The target was ribosome-binding factor A.

Target sequence: MSIKTKRIASLLMEEISDILQNEVNDSDIRFVTITDCKVDADLTLAQVYCTVLDESKKDKCLHDLNEAKGFIKTELAKRKLEIRRIPDLRFIYDESIEYASRIEKIISEINE

Starting nanobody (VHH), numbered sequentially along the chain: QVQLQESGGGLVQAGGSLRLSCTTSGLTSGILNYSWFRQAPGEEREFVGAILRKNGLTDYADSVKGRFTISRDNAKNTFYLQMNSLKTEDTAVYYCAAWVRDSGGNGRVYLYWGQGTQVTVSS

Co-folded model of the target and the binder:
């Protein structure tokens, strides 16, 4: 991603996180963590990476996020962001979070 | 980087109470939420509860709802798990965790874990 699209991706992460925490009535998606965002140069699609606190609710949370896409786009539009369009959203479960935790654990064990 | 350290674990009788603490240090400005997990012998790690940093809202696993309470003291960089009406099935190693936005690069979020503290509930 270019510097401009990286800044837009960071903005979208922040605004989507705030919408989930403050504007959504579904408690299952209120606690979803947005971990990354990749947006294409023409702003047609944003791939929004997420994870859940309670893994037993993973499938329900992803379902509810996809059902809430339209609402989230509407809330983004209300915020009058300094971007030329609001991309379509695709919520993707972030499989990489476990990797970072494992690396830190391994480093800690070596230093003991 | 964020470091987490649990304290307050121990042995308690069923029906009793115990308060766990988790002290956070390092680059804590990027913390998004604070959470507790537990793992009993031979079991997978399970979610216990969490508190959002920005608005203070909490969520709990059904198995502990109404008995456990998460709170925080931002001045001490510490968050807590108050466990009441303890049951033998609450016996586990308890881990605190924090979801942290990395200040560099794309602002990716990482999960950091404490080392765990043993809670044993005897009948």
């Amino acid at each position: 991603m270019s510097i401009k699209t990286k800044r837009i991706a960071s903005l979208l992460m922040e605004e989507i996180s705030d919408i989930l925490q403050n504007e959504v009535n579904d408690s299952d998606i209120r606690f979803v963590t947005i971990t990354d965002c990749k947006v294409d140069a023409d702003l047609t699609l944003a791939q929004v990476y997420c994870t859940v606190l309670d893994e037993s609710k993973k499938d329900k949370c992803l379902h509810d996020l996809n059902e809430a896409k339209g609402f989230i786009k509407t809330e983004l539009a209300k915020r009058k962001l300094e971007i030329r369009r609001i991309p379509d959203l695709r919520f993707i479960y972030d499989e990489s979070i476990e990797y970072a935790s494992r690396i830190e654990k391994i480093i800690s064990e070596i230093n003991e | 980087q964020v470091q987490l350290q649990e304290s307050g674990g121990g042995l308690v009788q069923a029906g009793g109470s115990l308060r766990l603490s988790c002290t956070t240090s390092g680059l804590t400005s990027g913390i998004l939420n604070y959470s507790w997990f537990r793992q009993a012998p031979g079991e997978e790690r399970e979610f216990v509860g969490a508190i959002l940093r920005k608005n203070g809202l909490t969520d709990y696993a059904d198995s502990v709802k109404g008995r456990f309470t998460i709170s925080r003291d931002n001045a001490k960089n510490t968050f807590y798990l108050q466990m009441n009406s303890l049951k033998t099935e609450d016996t586990a190693v308890y881990y605190c965790a924090a979801w942290v936005r990395d200040s560099g690069g794309n602002g990716r979020v990482y999960l950091y874990w404490g080392q765990g503290t043993q809670v044993t509930v005897s009948s």

All structures and outcomes described here were predicted by computation, and none was measured in an experiment.

The first candidate put alanine in place of the binder's Leu52, a CDR2 residue that lay against the target's Gln21 and Phe31. Predicted affinity decreased sharply relative to the starting design. No reliable binding pose emerged, perhaps because a methyl group was too small to cover the phenylalanine ring.

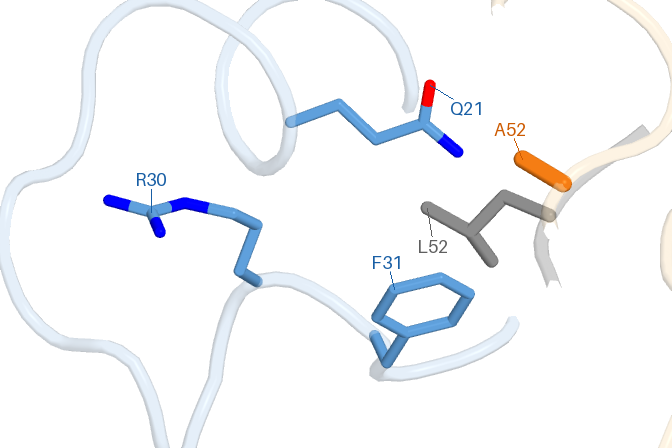
Alanine in place of Leu52 near target Gln21, Arg30 and Phe31, with the old side chain gray, the new one orange and target residues blue. The close-ups each come from a single predicted structure, whose polar contacts are dashed; only those that persist from model to model count as bonds in the text.

Threonine was tried in place of Val109 in CDR3, which touched the target's Thr35 and shared a backbone hydrogen bond with it. This candidate ranked higher and became the working design. Threonine kept those contacts and added a hydrogen bond to the backbone of target Ile34, so the likely benefit was a hydroxyl on a side chain of valine's shape. Elsewhere, binder Phe37 met target Leu53, binder Trp99 traded Leu53 for Thr35, and binder Tyr110 left target Ala100.

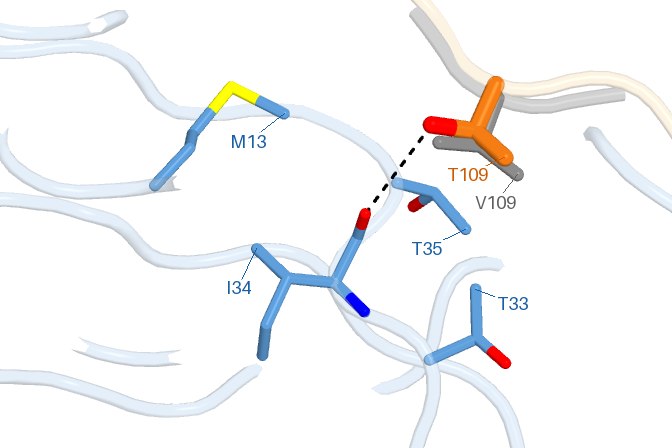
Threonine in place of Val109, beside target Ile34 and Thr35.

The next candidate combined phenylalanine in place of Leu52, which touched target Gln21 and Phe31, with threonine in place of CDR3's Arg101, which hydrogen-bonded to the backbone of target Ile34. The predicted loss was large. Phenylalanine contacted the target's Phe31 and Leu53 but not Gln21, and threonine found no lasting partner. Either mutation could have been responsible.

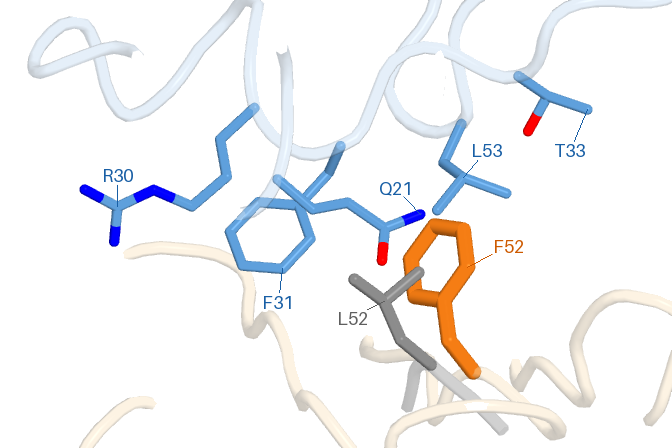
Phenylalanine in place of Leu52, with target Gln21, Phe31 and Leu53.

Leucine went in place of both Trp99 and Arg108 in CDR3. The tryptophan had covered target Thr33, Thr35, Thr51 and Ile97, while the arginine formed salt bridges with target Asp36 and Asp94. This pairing ranked far lower. The binder could not be placed with confidence, and the cost of removing the charge could not be separated from that of replacing the ring.

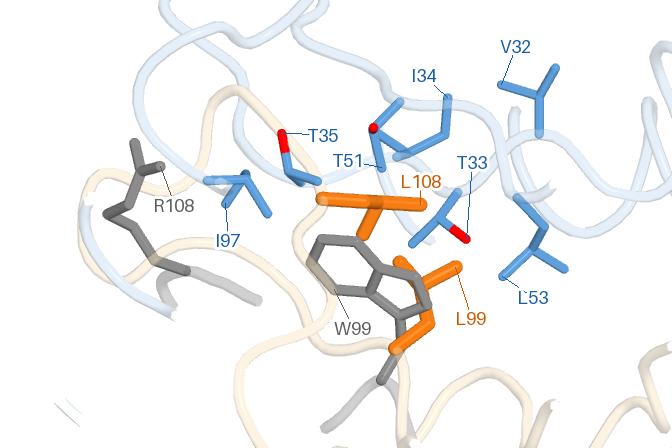
Leucine in place of Trp99 and Arg108, overlaid on the earlier design's pose near target Thr33, Thr35 and Ile97.

Aspartate in place of Asn33 altered a CDR1 residue that hydrogen-bonded to the target's Thr33. Predicted affinity stayed about level, and the mutation was not kept. Aspartate only grazed target Thr33 and Leu53, but other contacts may have compensated: binder Ser35 and Trp99 reached Leu53, and binder Asn55 hydrogen-bonded to target Asn22.

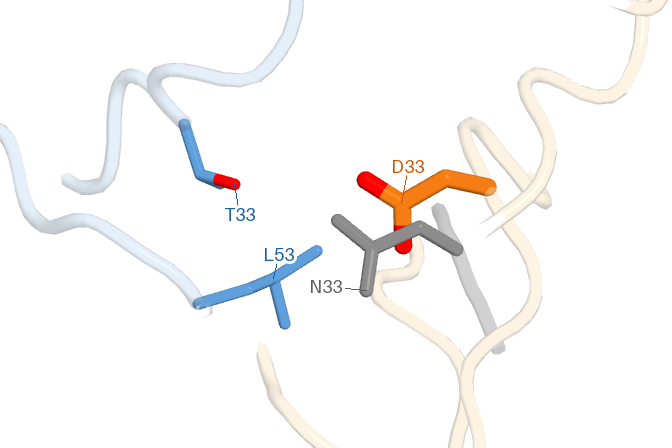
Aspartate in place of Asn33, near target Thr33 and Leu53.

Aspartate was also tried in place of Asn55, a CDR2 residue in faint contact with target Gln21 and Asn22. The predicted effect was neutral, so asparagine stayed. The new carboxylate formed a salt bridge with target Arg30, and binder Lys54 engaged Asn22, while binder Leu52 lost Gln21. The gains and losses may simply have balanced.

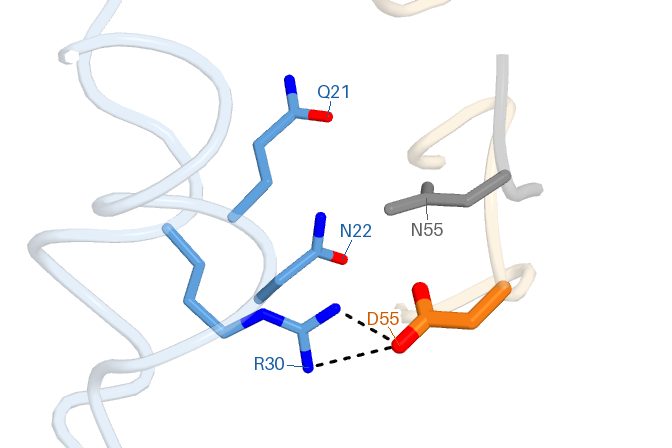
Aspartate in place of Asn55, with target Gln21, Asn22 and Arg30.

Another candidate carried only leucine in place of Trp99, whose ring spanned target Thr33, Thr35, Thr51 and Ile97. A large predicted loss followed. Leucine retained Thr33 and Ile97, but the pose moved, binder Thr109 lost its bond to target Ile34, and binder Phe37 left target Leu53. The branched side chain seemed to favor a different fit at its neighbors' expense.

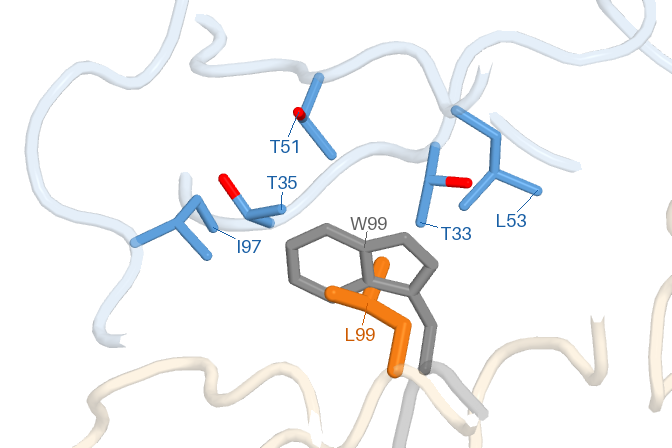
Leucine in place of Trp99, among target Thr33, Thr35, Thr51 and Ile97.

Serine in place of Trp99 removed the same ring from the same threonine-rich patch. This candidate ranked about even with the working design and was not adopted. Serine merely brushed the target's Thr33, Leu53 and Tyr99. Bulk was apparently dispensable here, and a small polar group may have suited the target's hydroxyls better than leucine did.

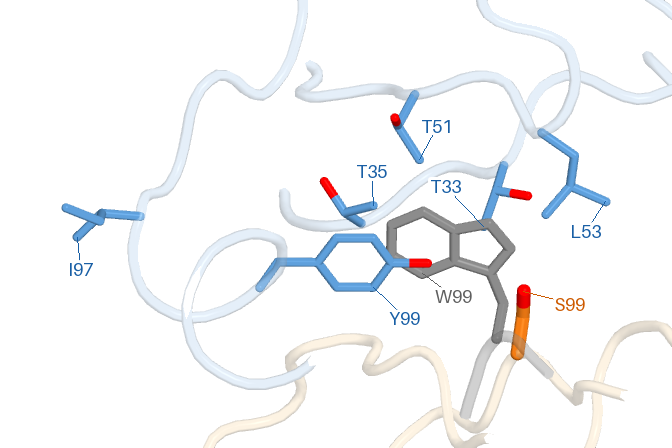
Serine in place of Trp99, near target Thr33, Leu53 and Tyr99.

Methionine went in place of Leu52, opposite target Gln21 and Phe31. The predicted effect was strongly negative. Methionine kept both partners, although binder Phe37 lost target Leu53. The contacts hardly explained so large a drop; possibly the flexible chain fitted less snugly than leucine.

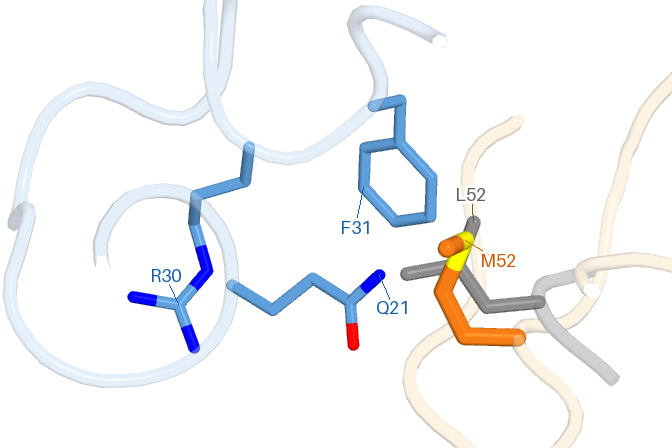
Methionine in place of Leu52, beside target Gln21, Arg30 and Phe31.

Lysine in place of Gly107 added a long, charged side chain where CDR3 had skimmed target Met13. Predicted affinity was essentially unchanged, and glycine was retained. The lysine rested against target Ser10 without forming a salt bridge, which probably offered little.

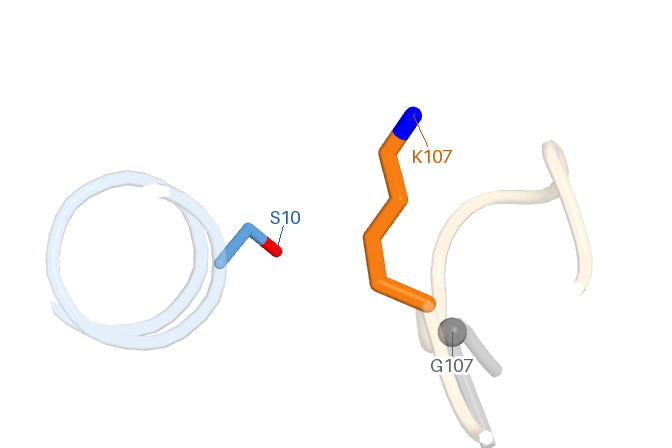
Lysine in place of Gly107, with target Ser10.

Asparagine in place of Asp59 neutralized a CDR2 residue lying against target Phe31. There was no clear predicted gain or loss, and the working design stood. The Phe31 contact persisted, suggesting that it did not depend on charge, and binder Asn55 gained a hydrogen bond to target Asn22.

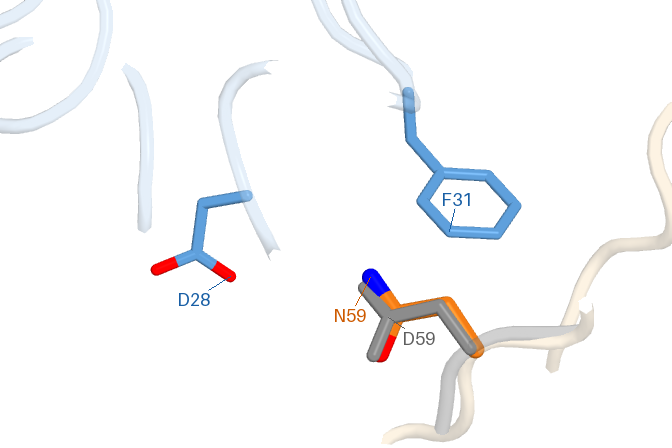
Asparagine in place of Asp59, near target Asp28 and Phe31.

Proline was put in place of Leu57, which leaned on target Arg30 from CDR2. The candidate ranked lower. Proline still touched Arg30, so the contacts gave no explanation, though its rigid ring and missing amide hydrogen may have suited this backbone poorly.

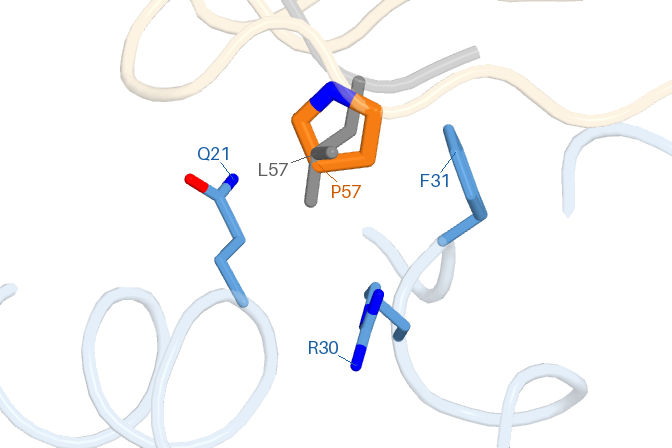
Proline in place of Leu57, with target Gln21, Arg30 and Phe31.

Phenylalanine in place of Leu52, the partner of target Gln21 and Phe31, was then tested alone. Predicted affinity decreased. The ring again exchanged Gln21 for target Leu53 while keeping Phe31, which binder Leu57 now also touched. Its shape probably fitted less well than leucine's. The loss was milder than when threonine had also replaced Arg101, suggesting that the threonine had carried its own cost.

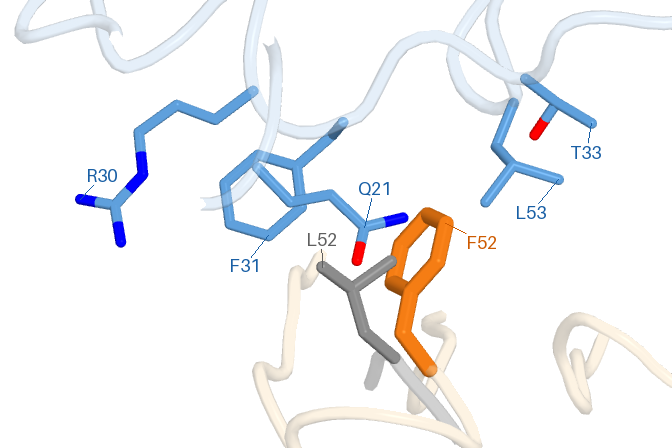
Phenylalanine in place of Leu52, among target Gln21, Phe31 and Leu53.

Tyrosine went in place of Arg101, the CDR3 residue hydrogen-bonded to the backbone of target Ile34. The result was a predicted gain, and tyrosine joined Thr109 in the working design. It lay against target Met13 and Glu14 and hydrogen-bonded to the latter, while binder Asn55 bonded to target Asn22. An aromatic ring tipped with a hydroxyl plausibly suited this mix of nonpolar and acidic surface.

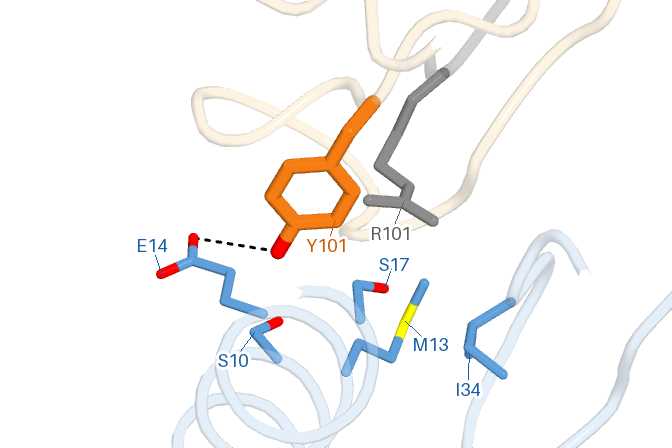
Tyrosine in place of Arg101, near target Met13, Glu14 and Ile34.

Valine in place of Thr109 restored the starting residue where threonine had hydrogen-bonded to the backbones of target Ile34 and Thr35. Predicted affinity decreased steeply. Valine preserved the Thr35 contacts but lost the bond to Ile34, which implied that the hydroxyl mattered in this version of CDR3.

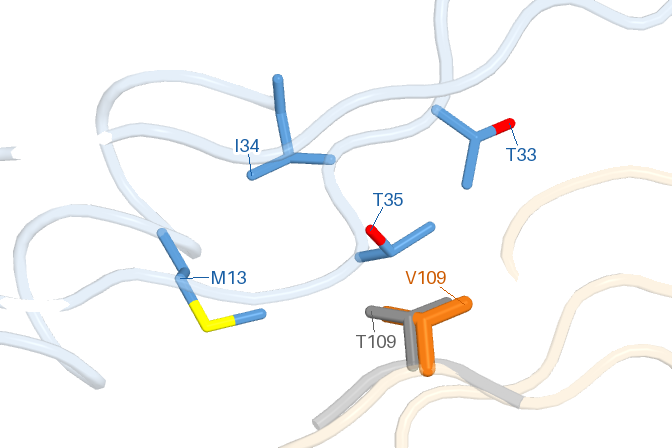
Valine in place of Thr109, beside target Ile34 and Thr35.

Aspartate in place of Asn33 was combined with valine in place of Thr109, changing side chains that had hydrogen-bonded to target Thr33 and Ile34, respectively. The candidate ranked far below the working design. It yielded no dependable pose. Valine alone had already brought a large predicted loss, so aspartate's share remained unclear.

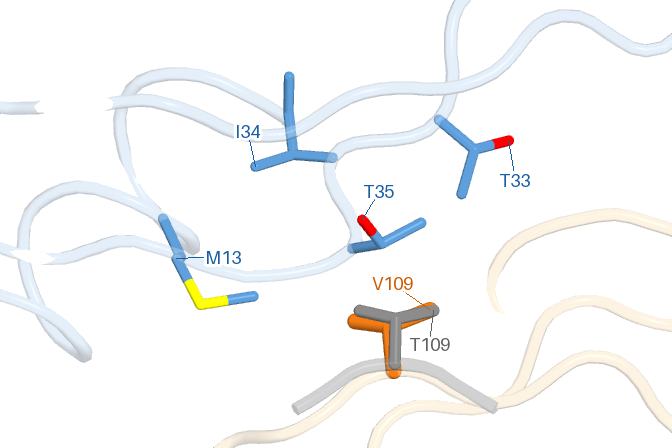
Valine in place of Thr109, overlaid on the earlier design's pose near target Thr33, Ile34 and Thr35.

Asparagine in place of Trp99 was paired with valine in place of Thr109. The tryptophan had covered target Thr33, Thr35, Thr51 and Ile97, and the threonine had bonded to target Ile34 and Thr35. Predicted affinity increased, and both mutations were kept. Asparagine touched Thr33 and hydrogen-bonded to it, while valine held Thr35. Binder Arg108 gained a hydrogen bond to target Ser96, although binder Ala50 and Tyr101 no longer rested against target Phe31 and Glu14, respectively. Since valine alone had ranked far lower, the comparison pointed to asparagine, whose compact amide may have let CDR3 settle without the Ile34 bond. Asparagine was never tested alongside Thr109.

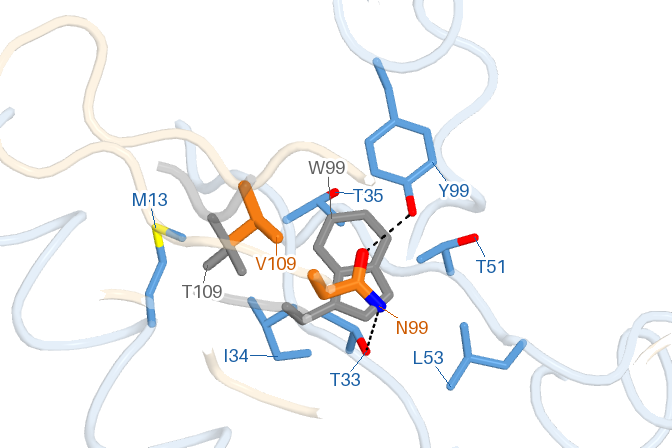
Asparagine in place of Trp99 and valine in place of Thr109, with target Thr33, Ile34 and Thr35.

That candidate was the best overall and ranked far higher than the start, from which it differed only by asparagine in place of Trp99 and tyrosine in place of Arg101. Its interface was predicted with confidence.

Final sequence: QVQLQESGGGLVQAGGSLRLSCTTSGLTSGILNYSWFRQAPGEEREFVGAILRKNGLTDYADSVKGRFTISRDNAKNTFYLQMNSLKTEDTAVYYCAANVYDSGGNGRVYLYWGQGTQVTVSS

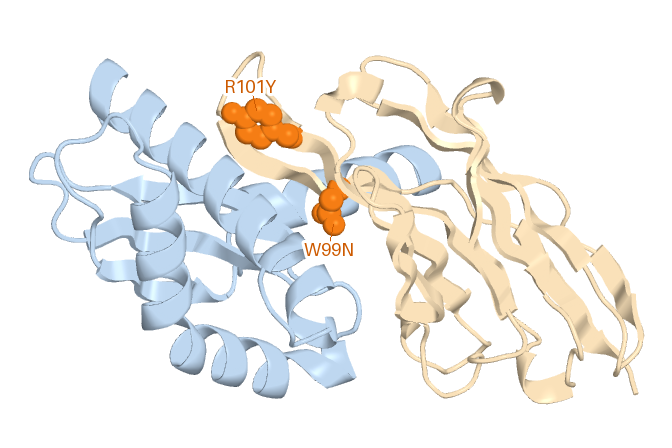
The whole final complex, with the target pale blue, the binder pale orange and the side chains that differ from the start as orange spheres.

The predictions favored a binder whose CDR3 paired with the target strand at Thr35 through the backbone of binder residue 109. Threonine was preferred there alongside Trp99, whereas valine served alongside Asn99. The best combination offered a compact polar side chain at 99 for target Thr33 and tyrosine at 101 for target Met13. It also retained Arg108 against target Asp36 and Asp94, although that arginine was never changed alone.

In CDR2, the predictions favored Leu52 against target Gln21 and Phe31, and Leu57 against target Arg30. Binder Ser35, Phe37 and Phe47 gathered around target Leu53 but were not varied, while binder positions 33, 55, 59 and 107 tolerated the single mutations tried without a predicted gain. The choices to avoid, according to the predictions, were alanine, methionine or phenylalanine at 52, proline at 57, leucine at 99, valine at 109 while Trp99 remained, and probably threonine at 101.